Designing a minibinder against a DELTA-sagatoxin-Srs1a-like protein

Our target is a DELTA-sagatoxin-Srs1a-like protein from Perciformes, or possibly one domain of it.

Target sequence: QGRDFISPSMPLESVLALNPSLSLALPHTSHCSINITNEGSTYDFGSPCAYMVSGVCTEPLPPLMESNSTGSALFTKTPHTARGAVGVFTYDLINKSTKNTTGKIAVMFSVPYDYNWFYNLYAVGIFDKSQACNYDLYRLMYYDSNGNFVRGNASGPSLTHTDGQVTIMATMSDSCQPIMKVVVKDN

Starting binder sequence: MDIQARLREVMAIFADPGYSKEELVAVFRENAELFRQVFAAQFRAKGEDPDDDEIDEMMVNFGLSIENRPDKMRRLFRQALALLEQ

Co-folded model of the target and the binder:
Amino acid sequence: QGRDFISPSMPLESVLALNPSLSLALPHTSHCSINITNEGSTYDFGSPCAYMVSGVCTEPLPPLMESNSTGSALFTKTPHTARGAVGVFTYDLINKSTKNTTGKIAVMFSVPYDYNWFYNLYAVGIFDKSQACNYDLYRLMYYDSNGNFVRGNASGPSLTHTDGQVTIMATMSDSCQPIMKVVVKDN
Amino acid sequence: MDIQARLREVMAIFADPGYSKEELVAVFRENAELFRQVFAAQFRAKGEDPDDDEIDEMMVNFGLSIENRPDKMRRLFRQALALLEQ
């Protein structure tokens, strides 16, 4: 009684019956917690940039990550919306000896607002230093494939990607408030 | 065609343990426009306008959920169909 009824006027109301069942994880907030570690000795990570497709960055990326340091960041969904915590961030790879930027690491995350029906997706990669941190990078890492990144989901195996500079490894917990651990080390 | 009738038909397929994961993926792809409309309704239910790019992402993600968690998806569809039938 009163829980669910169908009006004759509703293709839309019939599809909304699916929607309420899917959205039972009310009052909690989706977020993506980042734990990133620079395990190498050759590069510092600098000039961070984050581009949010949806949600906000509530704890910013550290401006500089030297060798053997760990940093954290937090990306949180906008409350009461049909949108999750979704975006991409980059760090410049700065060679410690030359002080030159020789590339970028990139991390894409997609934590949907409703974990019951949807999956946490993520990707990690190593790009040319000229790669902009923008919507196009996000779409590339979400939809496409090339030799610069790998993509997976939180229920799958960990990600590993290697180029001539570094190896980037990542895992993401399979929850509505995942922790993504990212480790970068020298080749 | 009647969106309600098609949605009930598709939900019954997903709820039926006799269909393989591969068959469910095929049904999802065959009914892509139906599912896009379902996902667009989620935005309108929260007072927002649909965004095609976000719906594209939901379509990709939902397909992966079917592929990786078919038993959970069957359970969710069975529950949703039961609520719709009340």

Every structure and binding outcome here is a computer prediction, with nothing measured in the laboratory.

We begin in the binder's third helix, changing Phe62 to Leu, and this is predicted to weaken binding. Phe62 rests against the target's Trp117 and Phe118. The variant cannot be placed reliably, so we can only infer that the smaller leucine covers those rings less well. The starting binder remains our working design.

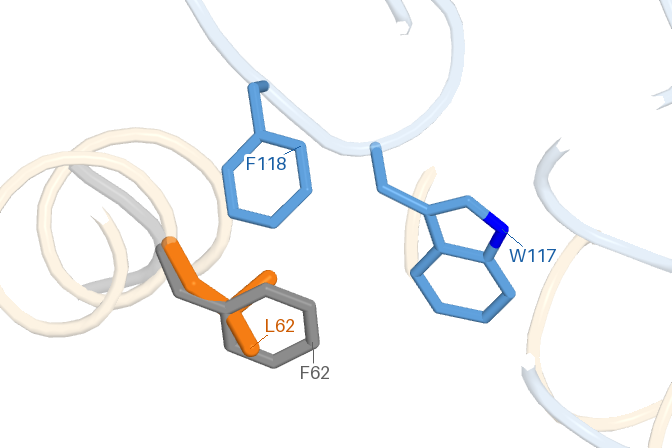
Phe62 to Leu, overlaid on the earlier pose, with the old side chain gray, the new one orange and the target's Trp117 and Phe118 blue. Dashes in these pictures mark polar contacts in a single prediction; a bond that most other predictions lack is treated as absent in the text.

Next door, we change Asn61 to Phe, which scores below the working design. Asn61 touches the target's Phe118 and Tyr119 and hydrogen bonds to the latter's backbone. A phenylalanine side chain cannot make that bond, a plausible cost, though the variant's own contacts are uncertain.

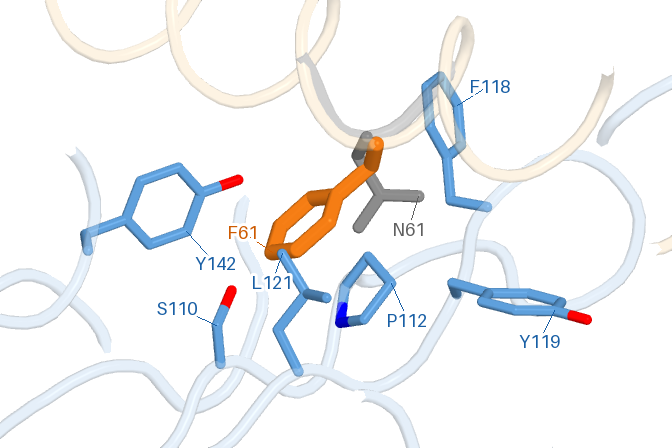
Asn61 to Phe, overlaid on the earlier pose near the target's Phe118, Tyr119 and Leu121.

The third trial combines Leu7 to Phe, Asn61 to Trp and Leu83 to Thr. Together they are predicted to impair binding. The leucines, in the first and fourth helices, only graze the target's Val15 and Ser21, while Asn61 again gives up its amide. With three changes and no dependable pose, we cannot assign the blame.

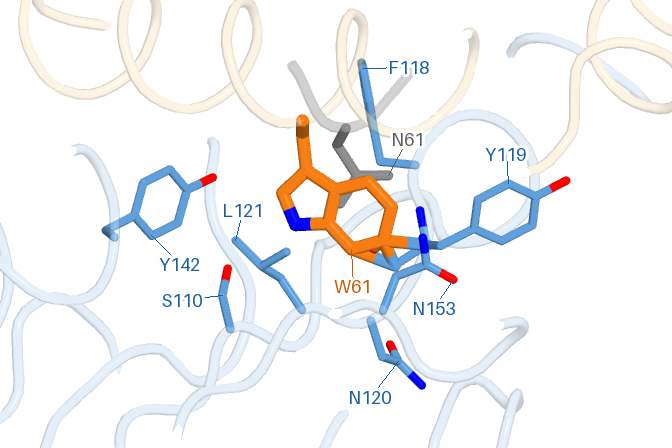
Asn61 to Trp, near the target's Phe118, Tyr119 and Tyr142.

In the fourth helix, changing Leu76 to Lys is predicted to weaken binding. Leu76 lies against the target's Trp117. Where the lysine would settle is unclear, but a charged group may be a poor substitute for a nonpolar cover over that ring.

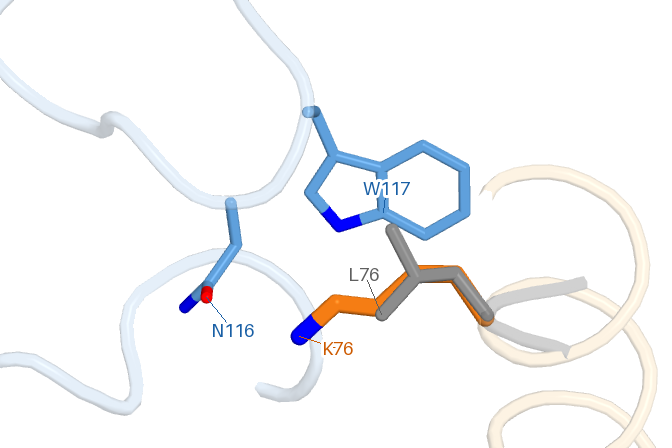
Leu76 to Lys, overlaid on the earlier pose beside the target's Asn116 and Trp117.

Now we change Gln42 to Met, in the second helix, along with Leu76 to Val. The pair scores far above the working design and is carried forward. Gln42 only brushes the target's Leu22, Ala82 and Phe118, whereas Met42 presses on the target's Trp117, as the binder's Val38 and Phe39 now do too. Position 76 moves from that tryptophan to the target's Asn116. Gathering nonpolar side chains around the large indole ring probably helps, although neither change is tested alone.

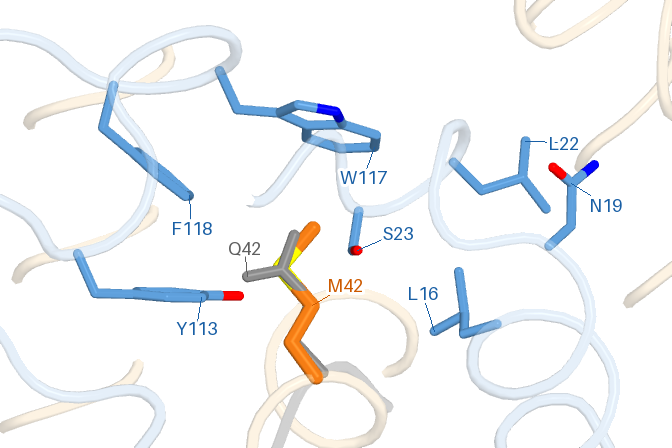
Gln42 to Met, with the target's Leu22, Tyr113, Trp117 and Phe118.

Back in the third helix, Glu54 to His is predicted to strengthen binding, and we keep it. The glutamate forms a salt bridge with the target's Arg83. Histidine both hydrogen bonds to that arginine and lies against it, while the binder's Asp51 takes up a salt bridge to it. The binder seems to gain a ring contact while still pairing the charge.

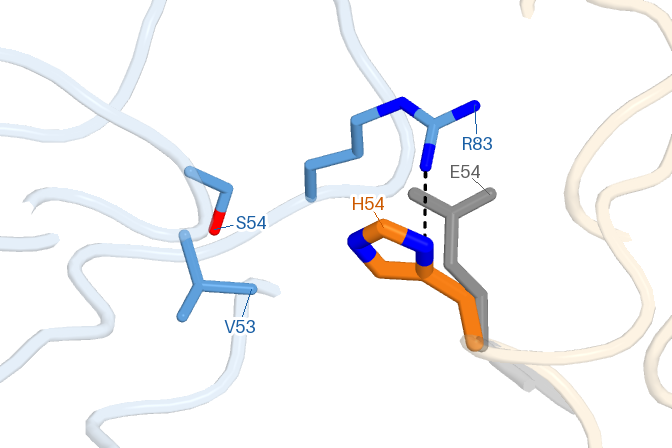
Glu54 to His, beside the target's Val53, Ser54 and Arg83.

Changing Leu7 to Ile, in the first helix, leaves predicted binding about the same. Leu7 has no steady partner at this stage, while isoleucine reaches the target's Met10 and Leu18. Extra contacts evidently need not bring a gain, and leucine stays.

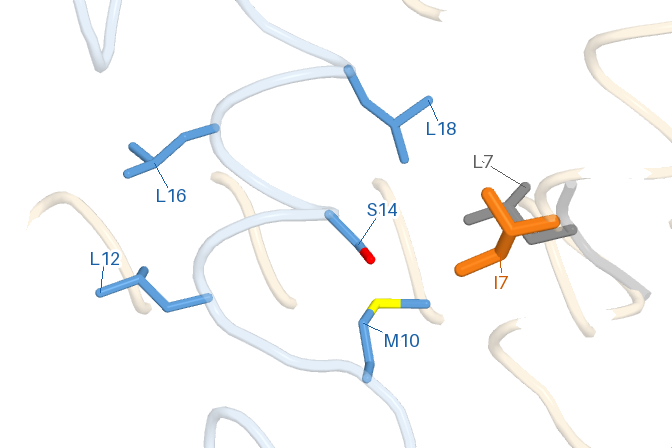
Leu7 to Ile, near the target's Met10 and Leu18.

Next comes Lys46 to Ser, in the second helix. It is predicted to improve binding and joins the working design. Both side chains touch the target's Thr81 and Ala82, so the contacts do not explain the result. Removing a positive charge in the neighborhood of the target's Arg83 is one possibility.

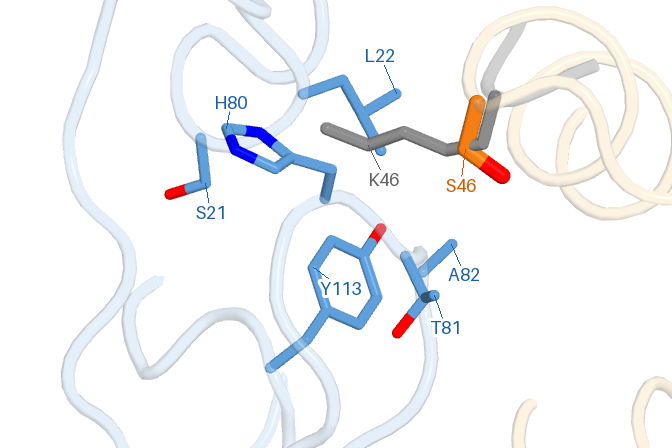
Lys46 to Ser, with the target's His80, Thr81 and Ala82.

Glu85 to Arg, in the fourth helix, scores about level with the working design and is not kept. Neither side chain has a lasting contact with the target, which may be why even reversing the charge matters so little.

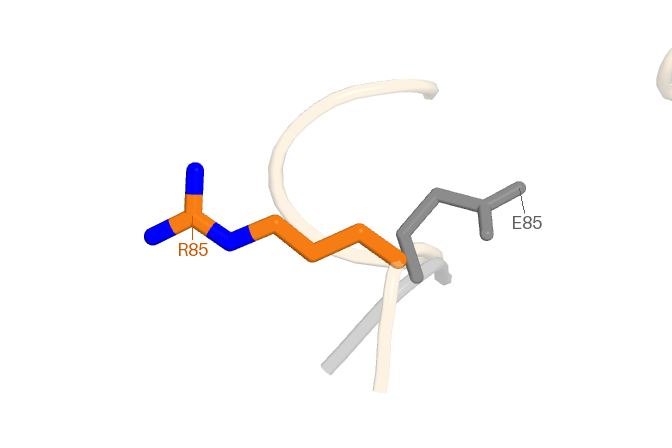
Glu85 to Arg, with no target residue close enough to draw.

We then change Met11 to Pro, and predicted binding is essentially unchanged. Methionine rests on the target's Leu18, which proline hardly reaches. Proline usually disturbs a helix, so this tolerance suggests that the interface depends little on this spot in the first helix. We retain Met11.

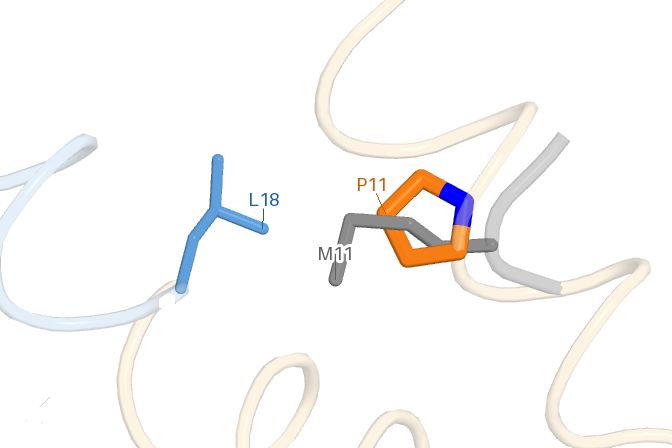
Met11 to Pro, beside the target's Leu18.

The next trial brings Ile3 to Val, His54 to Tyr and Val76 to Met. The combination is predicted to strengthen binding and becomes the working design. Tyr54 keeps histidine's contact with the target's Arg83, and also reaches the target's Val53 and hydrogen bonds to its Gly84 backbone. Met76 touches the target's Asn116 and Trp117, as valine does, and the shorter Val3 all but loses contact with the target's Met10. Elsewhere, the binder's Met42 picks up the target's Tyr113. Tyrosine's longer reach and its hydroxyl make an attractive explanation, but the credit belongs to the set.

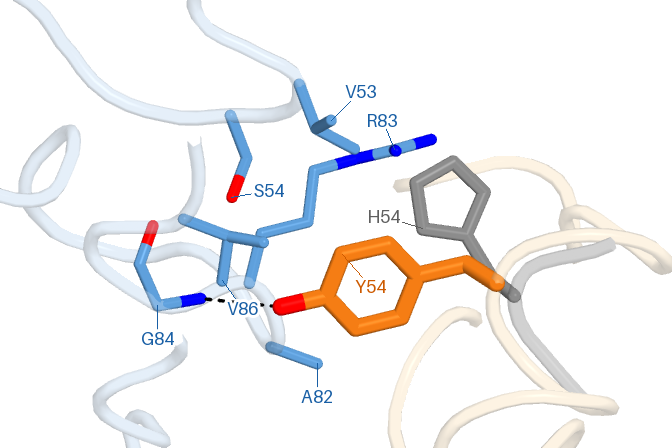
His54 to Tyr, among the target's Val53, Arg83 and Gly84.

In the loop after the third helix, we change Arg69 to Trp. This is predicted to weaken binding greatly. Arginine hydrogen bonds to the target's backbone at Tyr115, Asn116 and Phe118, and leans on its Tyr119. Tryptophan touches the target's Tyr119 and Ser155 but makes none of those bonds, and the binder's Asn68 loses its hydrogen bond to that tyrosine. A rigid ring apparently cannot replace arginine's spread of hydrogen bond donors.

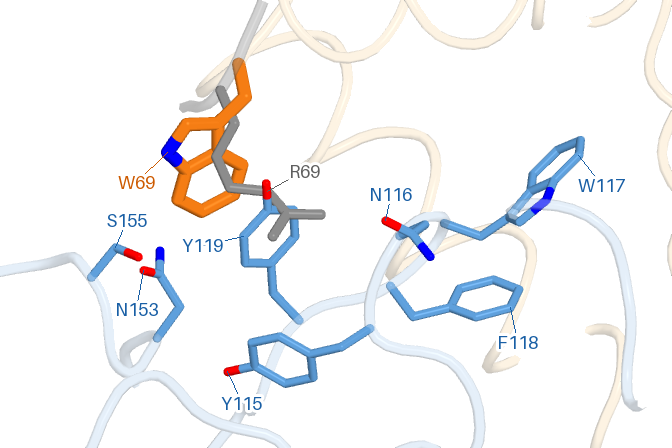
Arg69 to Trp, with the target's Tyr115, Asn116, Phe118, Tyr119 and Ser155.

Asn61 to Trp, now on its own, scores below the working design. Asparagine sits against the target's Phe118 and Leu121 and bonds to its Tyr119 backbone. Tryptophan reaches the target's Val86, Ser110 and Pro112, hydrogen bonds to that serine, and holds Tyr119 backbone to backbone. But the binder shifts, and its Phe35 comes away from the target's Trp117. Making room for the ring probably costs more than the new contacts return.

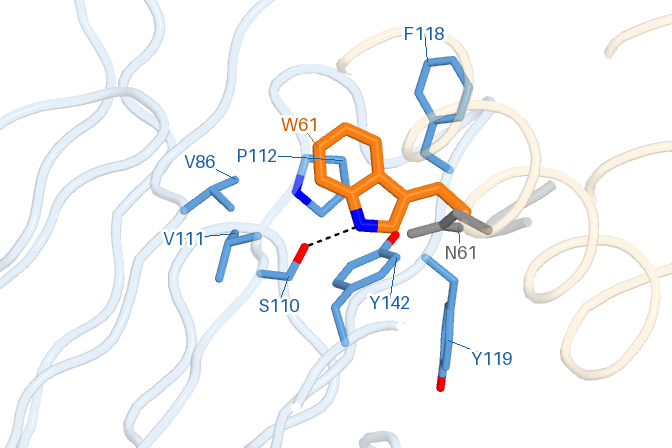
Asn61 to Trp, among the target's Val86, Ser110, Pro112 and Phe118.

Now take Gln4 to Asn, Asp56 to Ser and Asn61 to Tyr together. They are predicted to impair binding severely. Binder position 4 still touches the target's Pro11, and position 56 still skims its Tyr143. Tyr61 behaves much like tryptophan, reaching the target's Ser110 and Pro112, while the binder's Phe35, Met42 and Tyr54 lose the target's Trp117, Tyr113 and Val53, respectively. Bulk at position 61 is the natural suspect, though this trial does not isolate it.

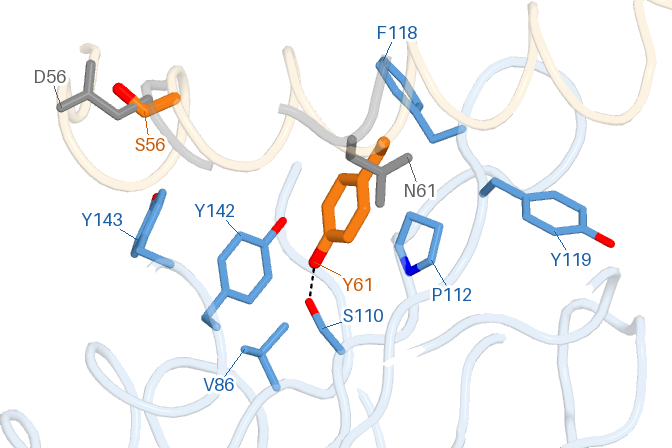
Asn61 to Tyr and Asp56 to Ser, with the target's Ser110, Pro112, Phe118 and Tyr143.

Pairing Phe39 to Ile with Tyr54 to Gln gives a variant that scores far below the working design. Phe39, in the second helix, lies against the target's Trp117 and Phe118, while isoleucine only grazes the latter. Gln54 stays on the target's Arg83 but loses its Val53 and Gly84. The pose shifts, and the binder's Phe35 and Val38 also leave the target's Trp117. Either missing ring, or both, could be responsible.

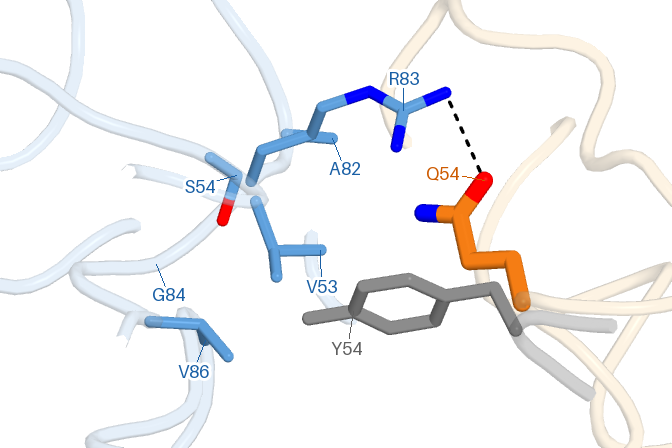
Tyr54 to Gln, near the target's Val53, Arg83 and Gly84.

Leu64 to Phe, in the third helix, is predicted to weaken binding. Leucine touches both Tyr119 and Leu121 of the target. Phenylalanine keeps the tyrosine, adding a backbone hydrogen bond, but loses Leu121, and the binder's Arg69 loses its bond to the target's Asn116. The branched side chain may simply fit better than a flat ring.

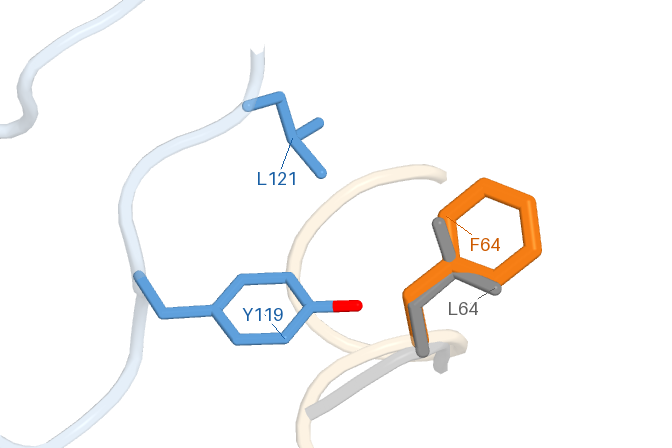
Leu64 to Phe, beside the target's Tyr119 and Leu121.

We change Arg69 to Met, and the variant scores below the working design. Methionine preserves the contact with the target's Tyr119 but cannot supply arginine's hydrogen bonds to the target backbone. The binder's Lys72 gains a bond to the backbone of the target's Phe118, while its Ser65 loses one to the target's Trp117. As with tryptophan here, packing alone seems insufficient.

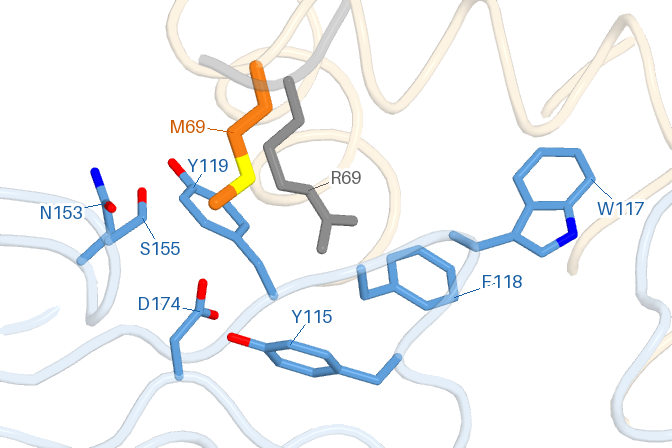
Arg69 to Met, with the target's Tyr115, Trp117, Phe118 and Tyr119.

Our best design therefore carries Ile3 to Val, Gln42 to Met, Lys46 to Ser, Glu54 to Tyr and Leu76 to Met. It scores far above the starting binder, and its interface is predicted with confidence.

Final binder sequence: MDVQARLREVMAIFADPGYSKEELVAVFRENAELFRQVFAAMFRASGEDPDDDYIDEMMVNFGLSIENRPDKMRRMFRQALALLEQ

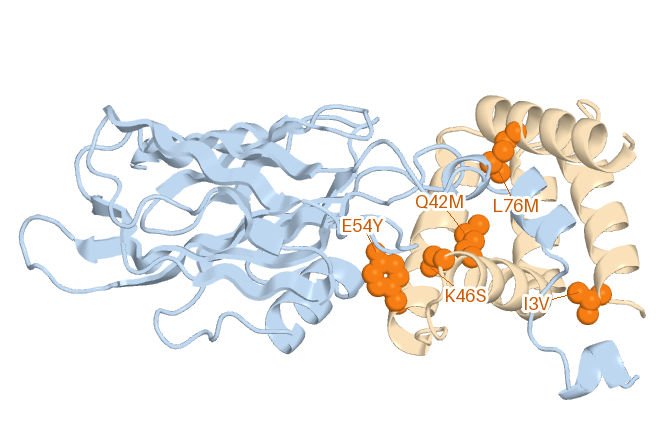
The whole final complex, with the target pale blue, the binder pale orange and the side chains that differ from the start as orange spheres.

So what does this target want? The predictions favor a nonpolar cradle for its Trp117 and Phe118, with the binder's Phe39 and Phe62 supplying rings, and methionines at 42 and 76 alongside. The evidence for Phe39 and both methionines comes only from combined changes. Around the target's Arg83, the predictions favor a ring that can hydrogen bond at binder position 54, with acidic Glu48 and Asp51 nearby, and serine over lysine at 46.

Along the target's backbone from Tyr115 to Tyr119, they favor well-placed hydrogen bond donors, the binder's compact Asn61 and its long Arg69, with Leu64 packing between them. They argue against aromatic bulk at binder positions 61 and 64, lysine at 76, leucine at 62, and trading Arg69's hydrogen bonds for nonpolar contact.